# Charge and Packing at an Antibody Interface with an ABM Domain

The site on this ABM domain-containing protein poses a mixed chemical problem. Its helices intersperse basic and acidic side chains with histidines and nonpolar residues, and they lie beside a set of strands, so an antibody must accommodate charge and hydrophobic surface within one footprint. All structures and binding outcomes described here are computational predictions rather than measurements.

Target sequence: MMAQTPEPPYYAVIFTSLRTDGDQGYAEAAERMVELAREQPGFLGVESARGEDGLGITVSYWASEAAILAWKHHPEHSAIRERGRSTWYAACNTRVCKVERAYEFKQ

Starting antibody Fv, numbered sequentially along each chain: VH: QVQLVQSGAEVKKPGASVKVSCKGSGYTSTLTLDHWVRQAPGQRLEWIGEIYFHISEPKYNQKFKGRVTLTVDISASTAYMELSSLRSEDTAVYYCARFFFEENIEIWGQGTLVTVSS VL: DVVMTQSPLSLPVTPGEPASISCRSSQSLFDGFDDNDLNWYLQKPGQSPQLLIYGASKRASGVPDRFSGSGSGTDFTLKISRVEAEDVGVYYCMQDLGSNHTFGQGTKVEIK

The predicted pose of the binder on its target:
């Protein structure tokens, strides 16, 4: 599902990860995190994809860096990130970007 | 002028409970995170827990799980920490701190001395 | 729990000169999101603690630029480029990773 974002500027958080084998509760947790993120101040959208080799990319969109920082400190998100570091991810990185231009095509 | 004012010192017996308040003034933002930290005499700082002010969701140090409750009254800009089943080892100065995400500052209360003695 | 170890524990300083405090964690403080979850606090004599640095290197608003933080993973440093008399007190590092947060032992900075 493609995210629908407002006119720039805004921020994108690009989380790239390589999954370990087995679900181990990941699918349920990921769904919960999307639901919870939608409720956060400054949330603008999210989109993600994961390949069969376990490489996944999730991009979340935010109105401000303060919103990103507050989301990082959300207790459920913090707990899930800890579980990811111990269980779900063999490797990961995060990139925080300012979106200055955005273009779309449909059809 | 942003300030946090804590309730006054308390003297308690073992087994009792204490509730410390932390009232903020001089601001209107609710996108904040409150920490509670204590310092026993001659000891380092110790984190007790934190609570999101705008959504009232707490997180606790497992050491205190079951004995500590963090709550907020958003309309009064006041956070509360209640510690039950007090022991002499709980004698400390208890601090609240409030981090303001948009302003990128953290303000601390003056501290509340809680003394637990028989 | 993540153990935080500071050095030195006592740091006599001369105003106008630089100072440096080390903090080491028992495990990496990279949060799997955007930075290292390491904060620095100063507790001046008779006062409440105050935040100086968060995210290892980001200065809180209103903190003088003579304070800087650096490091990643398990090794972190707070530097004061030119110590002033008002900078005396106990400096603490704190890890802000995961479900619990822990402080270092503190470094007492005082004028010699």
């Amino acid at each position: 599902m493609m995210a629908q974002t407002p006119e720039p500027p805004y921020y994108a958080v690009i989380f790239t990860s390589l999954r370990t084998d087995g679900d181990q509760g990941y699918a349920e947790a990921a769904e919960r995190m999307v639901e919870l993120a939608r409720e956060q101040p400054g949330f603008l959208g999210v989109e993600s994809a994961r390949g069969e080799d376990g490489l996944g990319i999730t991009v979340s969109y935010w109105a401000s860096e303060a919103a990103i920082l507050a989301w990082k400190h959300h207790p459920e998100h913090s707990a899930i990130r800890e579980r990811g570091r111990s269980t779900w991810y063999a490797a990961c990185n995060t990139r925080v970007c300012k979106v200055e231009r955005a273009y779309e095509f449909k059809q | 002028q942003v300030q946090l004012v804590q309730s006054g010192a308390e003297v308690k017996k073992p087994g009792a409970s204490v509730k410390v308040s932390c009232k903020g003034s001089g601001y209107t933002s609710t996108l904040t995170l409150d920490h509670w930290v204590r310092q026993a005499p001659g000891q380092r700082l110790e984190w007790i827990g934190e609570i999101y002010f705008h959504i009232s969701e707490p997180k606790y140090n497992q050491k205190f799980k079951g004995r500590v409750t963090l709550t907020v009254d958003i309309s009064a800009s006041t956070a509360y920490m209640e510690l039950s089943s007090l022991r002499s080892e709980d004698t400390a100065v208890y601090y609240c701190a409030r981090f303001f995400f948009e302003e990128n500052i953290e303000i601390w209360g003056q501290g509340t001395l809680v003394t637990v003695s028989s | 729990d993540v153990v935080m170890t500071q050095s030195p524990l006592s740091l006599p300083v001369t105003p106008g000169e630089p100072a440096s405090i080390s903090c080491r964690s028992s495990q990496s403080l990279f949060d799997g999101f955007d930075d290292n979850d390491l904060n620095w606090y100063l507790q001046k004599p008779g006062q409440s603690p105050q935040l100086l640095i968060y995210g290892a290197s980001k200065r809180a608003s209103g903190v003088p630029d003579r304070f800087s933080g650096s490091g990643s993973g398990t090794d972190f440093t707070l530097k004061i480029s030119r110590v002033e008399a008002e900078d005396v007190g106990v400096y603490y590092c704190m890890q802000d990773l995961g479900s619990n947060h822990t402080f270092g032992q503190g470094t007492k900075v005082e004028i010699k």

## The helical face and its basic residues

Engineered into the starting design, heavy-chain Phe101 to Ile and light-chain Asp37 to Ala loosen predicted binding. Phe101 originally rests against target Leu69, Ala70 and His73, while Asp37 forms a salt bridge with target Lys72. The variant cannot be placed reliably on the target, so its contacts are unknown, and either substitution may be responsible.

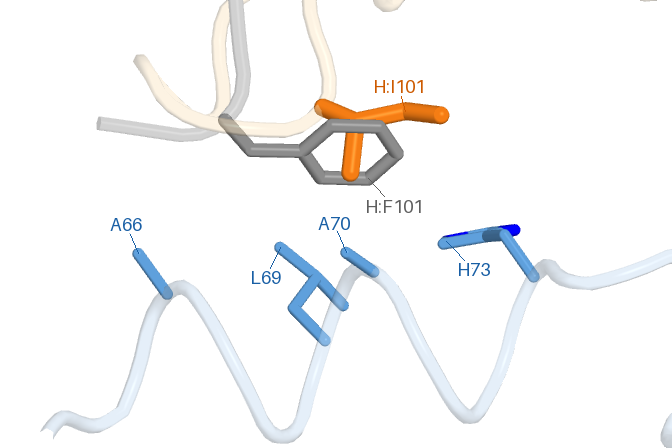
Heavy-chain Phe101 to Ile, with the old side chain in gray, the new one in orange, and target Ala66, Leu69, Ala70 and His73 in blue. In every panel, a dashed line is a polar contact in that particular model; only those that persist from model to model count as bonds in the text.

For the variant with light-chain Tyr54 to Leu and Asp96 to Asn, computed affinity holds steady. The original residues only graze target Leu69 and His73, respectively, and neither replacement keeps a lasting contact, so there seems to be little to lose. The starting design remains the running best.

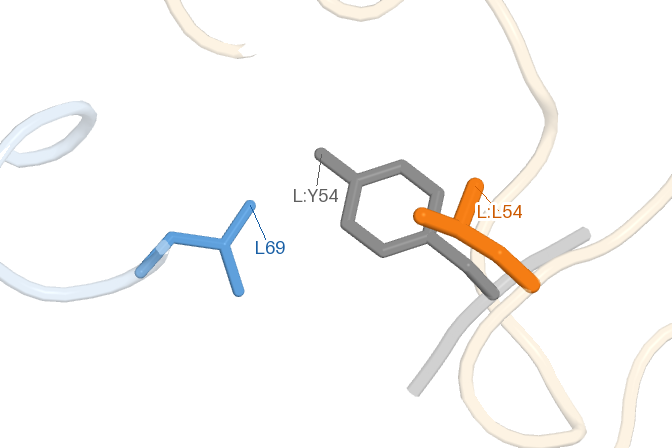
Light-chain Tyr54 to Leu beside target Leu69.

The binder with light-chain Phe30 to Glu and Lys58 to Arg is predicted to outbind the running best. Position 30 brushes target Arg85 before and after, whereas Arg58 just reaches target Glu65, where lysine made no stable contact. Light-chain Asp31 also gains a salt bridge with target Arg81. Both new side chains lie near opposite charges, which may help, although their effects cannot be separated. Both are carried forward.

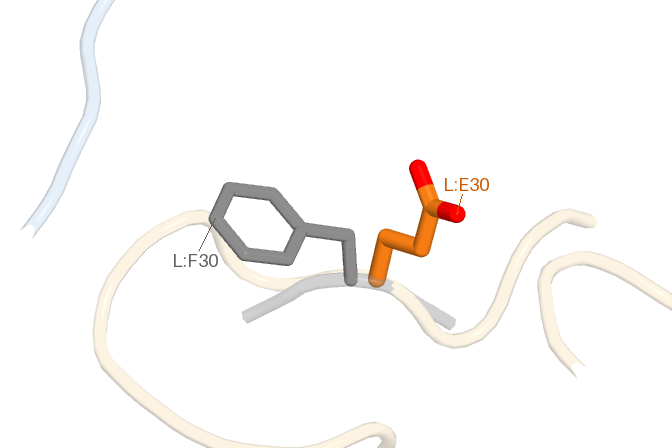
Light-chain Phe30 to Glu, with no target residue near enough to be drawn.

Introduced into the running best, light-chain Asp31 to Arg weakens modelled binding. Aspartate pairs with target Lys72 and Arg81 and makes a backbone hydrogen bond with Arg85. Arginine stays against Arg85 but trades those bonds for a salt bridge with target Glu82, apparently poor compensation for placing a cation among basic residues.

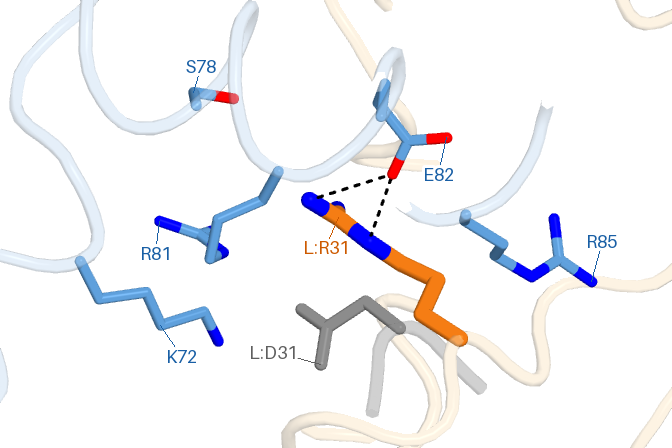
Light-chain Asp31 to Arg among target Lys72, Ser78, Arg81, Glu82 and Arg85.

## The rim of the footprint

For the variant with heavy-chain Ile55 to Val and light-chain Glu30 to Phe, predicted affinity improves. The shorter valine keeps target His74 but gives up Pro75, and the restored phenylalanine lightly touches target Cys92 as well as Arg85. Elsewhere, heavy-chain His54 meets target Pro41, and light-chain Asp31 loses its bridge to target Lys72. New nonpolar contact may explain the gain, and both substitutions enter the running best.

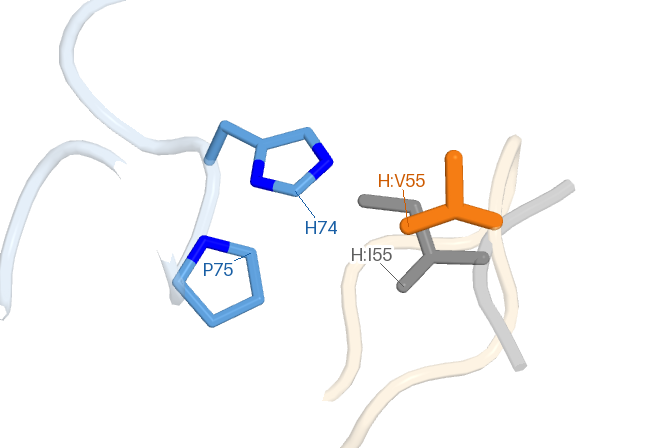
Heavy-chain Ile55 to Val beside target His74 and Pro75.

The binder with heavy-chain Glu102 to Val is predicted to underperform the running best. Either side chain only skims target Ala66, and light-chain Asp31 even recovers its bridge to target Lys72, so the contacts do not explain the decline.

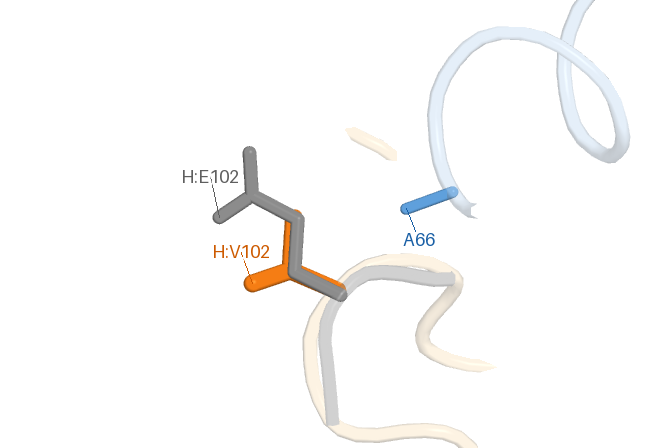
Heavy-chain Glu102 to Val near target Ala66.

Built into the running best, light-chain Asp35 to Gly tightens computed binding. Aspartate makes only glancing contact with target Lys72, and glycine has no persistent partner. Nearby, however, light-chain Phe30 settles against target Asn93 and Thr94, and light-chain Asp31 switches its salt bridge from target Arg81 to Lys72. Glycine's flexibility may let the loop seat better, outweighing the loss of a hydrogen bond from heavy-chain Tyr52 to the backbone of target Ala70. The substitution is retained.

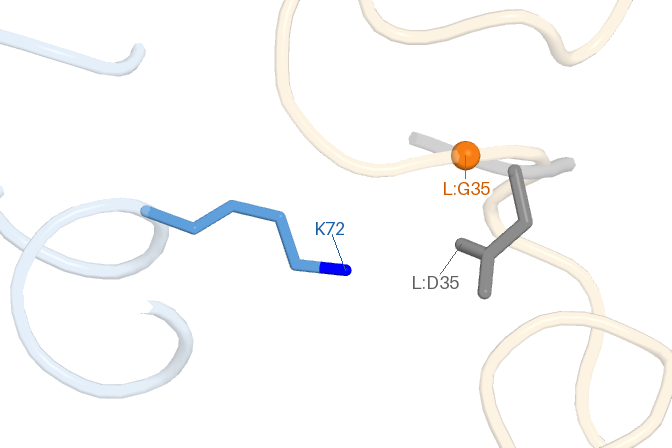
Light-chain Asp35 to Gly near target Lys72.

## The strands and adjoining helices

For the variant with heavy-chain Glu57 to Phe and light-chain Phe33 to Met, predicted affinity declines sharply. Phe57 keeps contact with target Pro75 and lies against Glu76, removing a like-charge pairing. Met33 preserves the original contacts with target Ile68, Trp71, Lys72, His77 and Arg81 and the backbone hydrogen bond with Thr94, but no longer reaches Val13. A flexible thioether may fill this pocket less well than a ring, though the paired change leaves the cause uncertain.

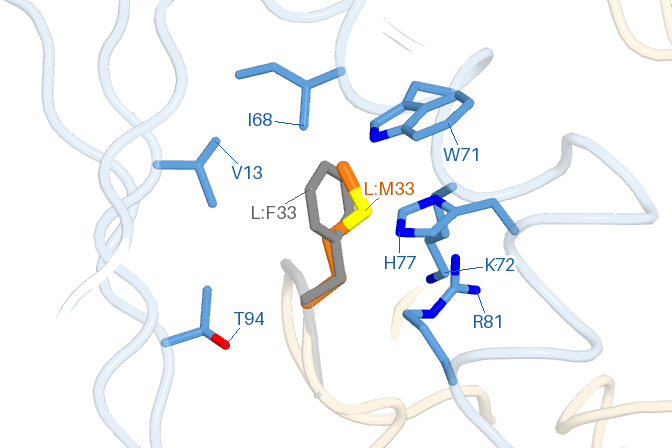
Light-chain Phe33 to Met among target Val13, Ile68, Trp71, Lys72, His77, Arg81 and Thr94.

The binder with heavy-chain Val55 to Ile and light-chain Phe30 to Asn is expected to fall far short of the running best. Ile55 has a lighter hold on target His74, while Asn30 leaves the target strand at Cys92, Asn93 and Thr94 and merely grazes Arg85. Light-chain Phe33 also loses target Val13. A small amide plausibly cannot replace the ring's broad contact with the strand.

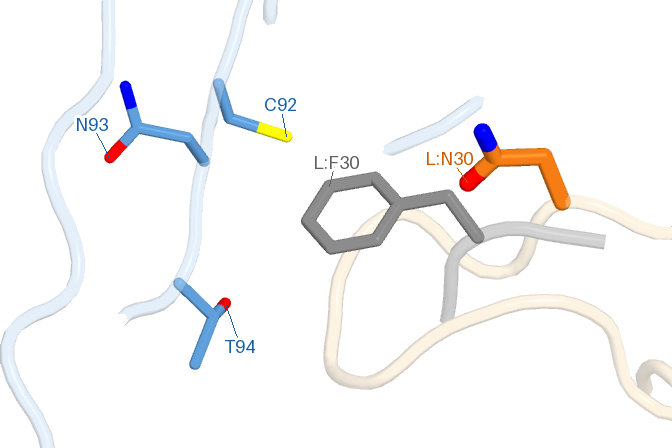
Light-chain Phe30 to Asn beside target Cys92, Asn93 and Thr94.

Engineered into the running best, light-chain Gly98 to Ala and Ser99 to Gln greatly loosen predicted binding. Ala98 loses glycine's faint contacts with target Ser78, Glu82 and Arg85, and Gln99 lacks serine's backbone hydrogen bond with Glu82. The hydrogen bond from heavy-chain Lys59 to target Ser78 also disappears. Added bulk at either position may keep this loop from approaching the helix.

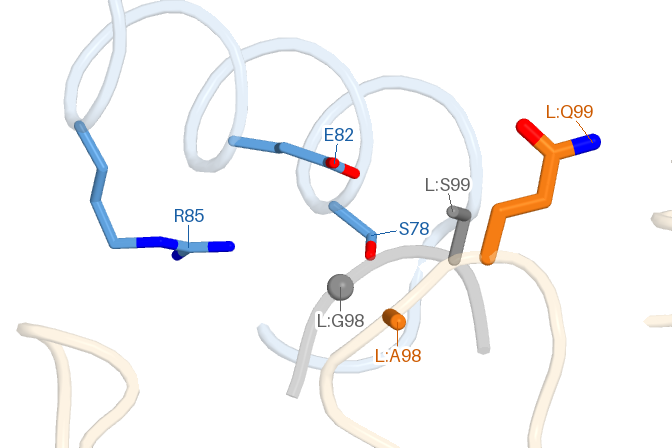
Light-chain Gly98 to Ala and Ser99 to Gln near target Ser78, Glu82 and Arg85.

For the variant with light-chain Phe30 to Lys and Asp31 to Glu, modelled affinity drops steeply. Lys30 abandons the strand and only brushes target Arg85. Glu31 pairs with target Arg81 instead of Lys72 and forfeits the backbone hydrogen bonds with Arg81 and Arg85. Light-chain Phe33 meanwhile loses target Val13, Ile68 and Trp71, suggesting that the loop shifts even though position 31 keeps its charge.

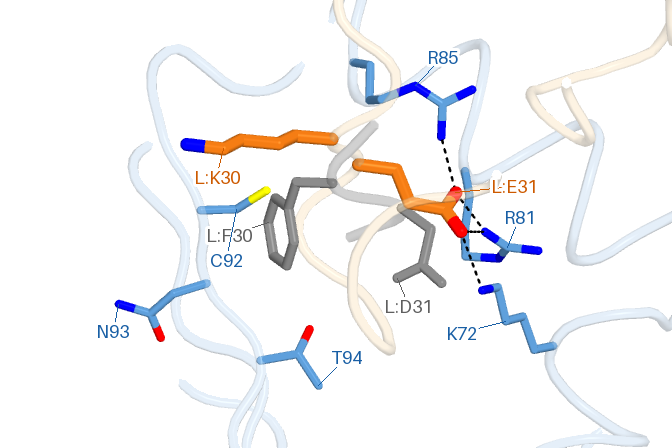
Light-chain Phe30 to Lys and Asp31 to Glu with target Lys72, Arg81, Arg85, Cys92, Asn93 and Thr94.

## The surface beneath the heavy chain

The binder with heavy-chain Phe101 to Leu is predicted to bind less well than the running best. Leucine still covers target Leu69 and Ala70 but misses His73. Hydrophobicity alone thus appears insufficient, and the ring's reach toward the histidine probably matters.

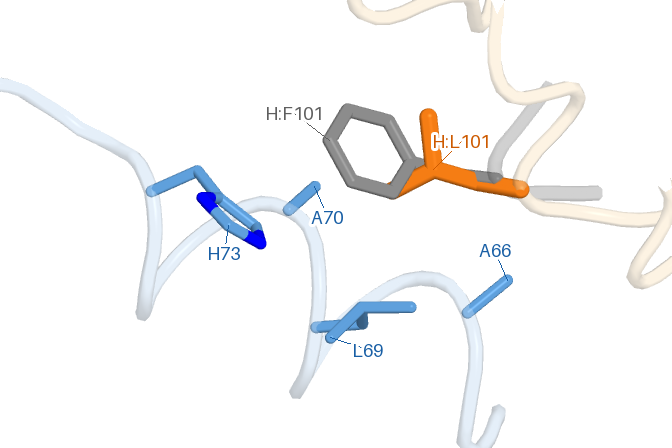
Heavy-chain Phe101 to Leu beside target Ala66, Leu69, Ala70 and His73.

Placed in the running best, heavy-chain Glu57 to Met preserves computed binding and is not adopted. Both residues lie against target Pro75, and removing the negative charge near target Glu76 brings no net benefit. This tolerance hints that light-chain Met33 drove the earlier paired loss, although heavy-chain Phe57 is never tested alone.

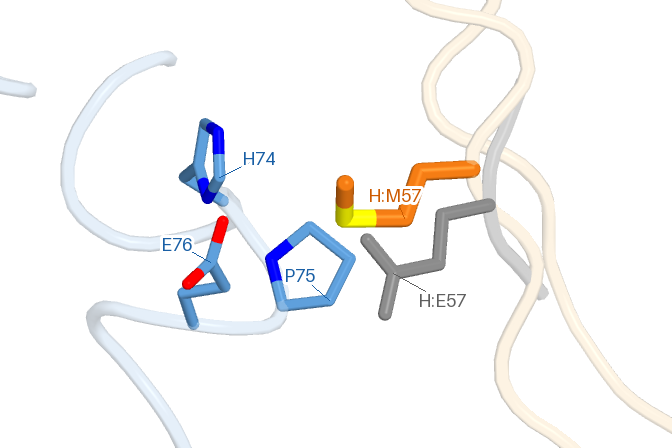
Heavy-chain Glu57 to Met near target His74, Pro75 and Glu76.

For the heavy-chain Val55 to Ile variant, predicted affinity is essentially unchanged, and valine stays. Either branched side chain contacts target His74. Their equivalence points to light-chain position 30 as the likelier cause in both variants that changed these positions together.

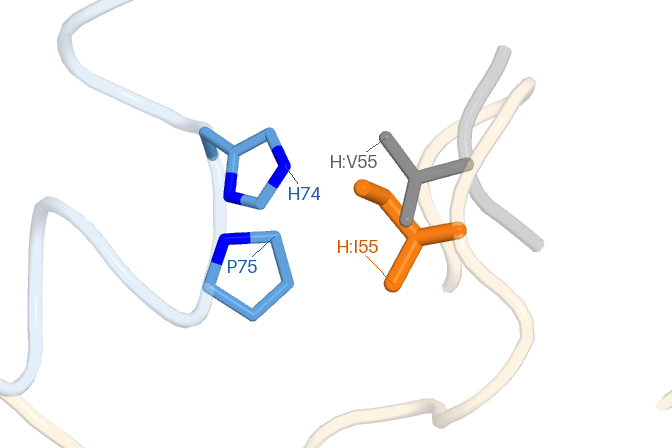
Heavy-chain Val55 to Ile beside target His74 and Pro75.

The binder with heavy-chain Leu31 to Ile and light-chain Gly98 to Tyr is predicted to underperform the running best by a wide margin. Ile31 retains target Pro41, while Tyr98 skims target Glu82 and Arg85 but no longer Ser78. Light-chain Phe30 loses target Thr94, as it did in the variant carrying Ala98. These modest changes do not fully explain the loss, but the parallel suggests that the glycine matters to loop shape.

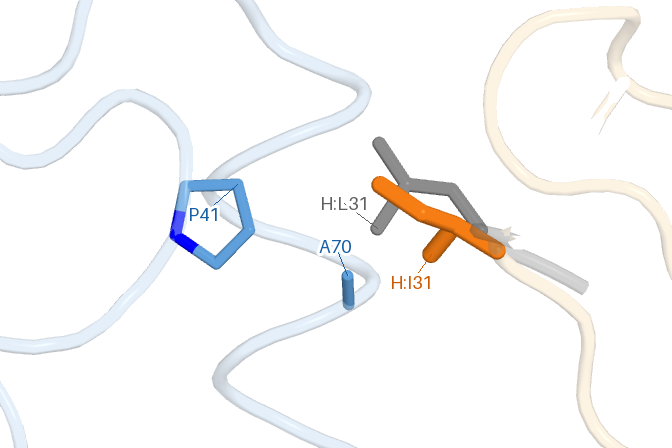
Heavy-chain Leu31 to Ile near target Pro41 and Ala70.

## The interface as a whole

The best design overall carries heavy-chain Ile55 to Val with light-chain Asp35 to Gly and Lys58 to Arg. Its interface is modelled with confidence, and its predicted binding is far better than that of the start.

Final sequence: VH: QVQLVQSGAEVKKPGASVKVSCKGSGYTSTLTLDHWVRQAPGQRLEWIGEIYFHVSEPKYNQKFKGRVTLTVDISASTAYMELSSLRSEDTAVYYCARFFFEENIEIWGQGTLVTVSS VL: DVVMTQSPLSLPVTPGEPASISCRSSQSLFDGFDGNDLNWYLQKPGQSPQLLIYGASRRASGVPDRFSGSGSGTDFTLKISRVEAEDVGVYYCMQDLGSNHTFGQGTKVEIK

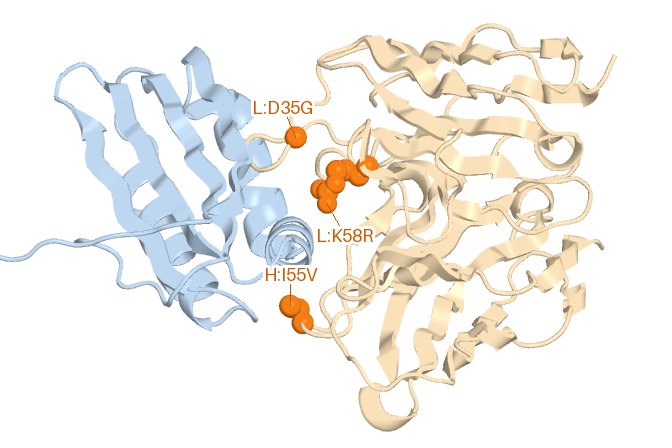
The final complex, with the target in pale blue, the binder in pale orange, and side chains that differ from the start as orange spheres.

The predictions favor aromatic rings at three sites: light-chain Phe30 along target Cys92 to Thr94, light-chain Phe33 in the pocket reaching target Val13, and heavy-chain Phe101 across target Leu69, Ala70 and His73. Only the last is tested alone, and glutamate is tolerated at light-chain position 30 before Gly35 is introduced. They also favor complementary charge, with light-chain Asp31, Asp34 and Asp37 around target Lys72 and, more tentatively, light-chain Arg58 paired with target Glu65.

Small residues appear to suit light-chain positions 35, 98 and 99, whereas heavy-chain position 55 accepts valine or isoleucine and position 57 glutamate or methionine. The predictions argue against a cation at light-chain position 31, valine in place of heavy-chain Glu102, added bulk at light-chain positions 98 and 99, and removal of the rings that cover the strand, pocket and helix.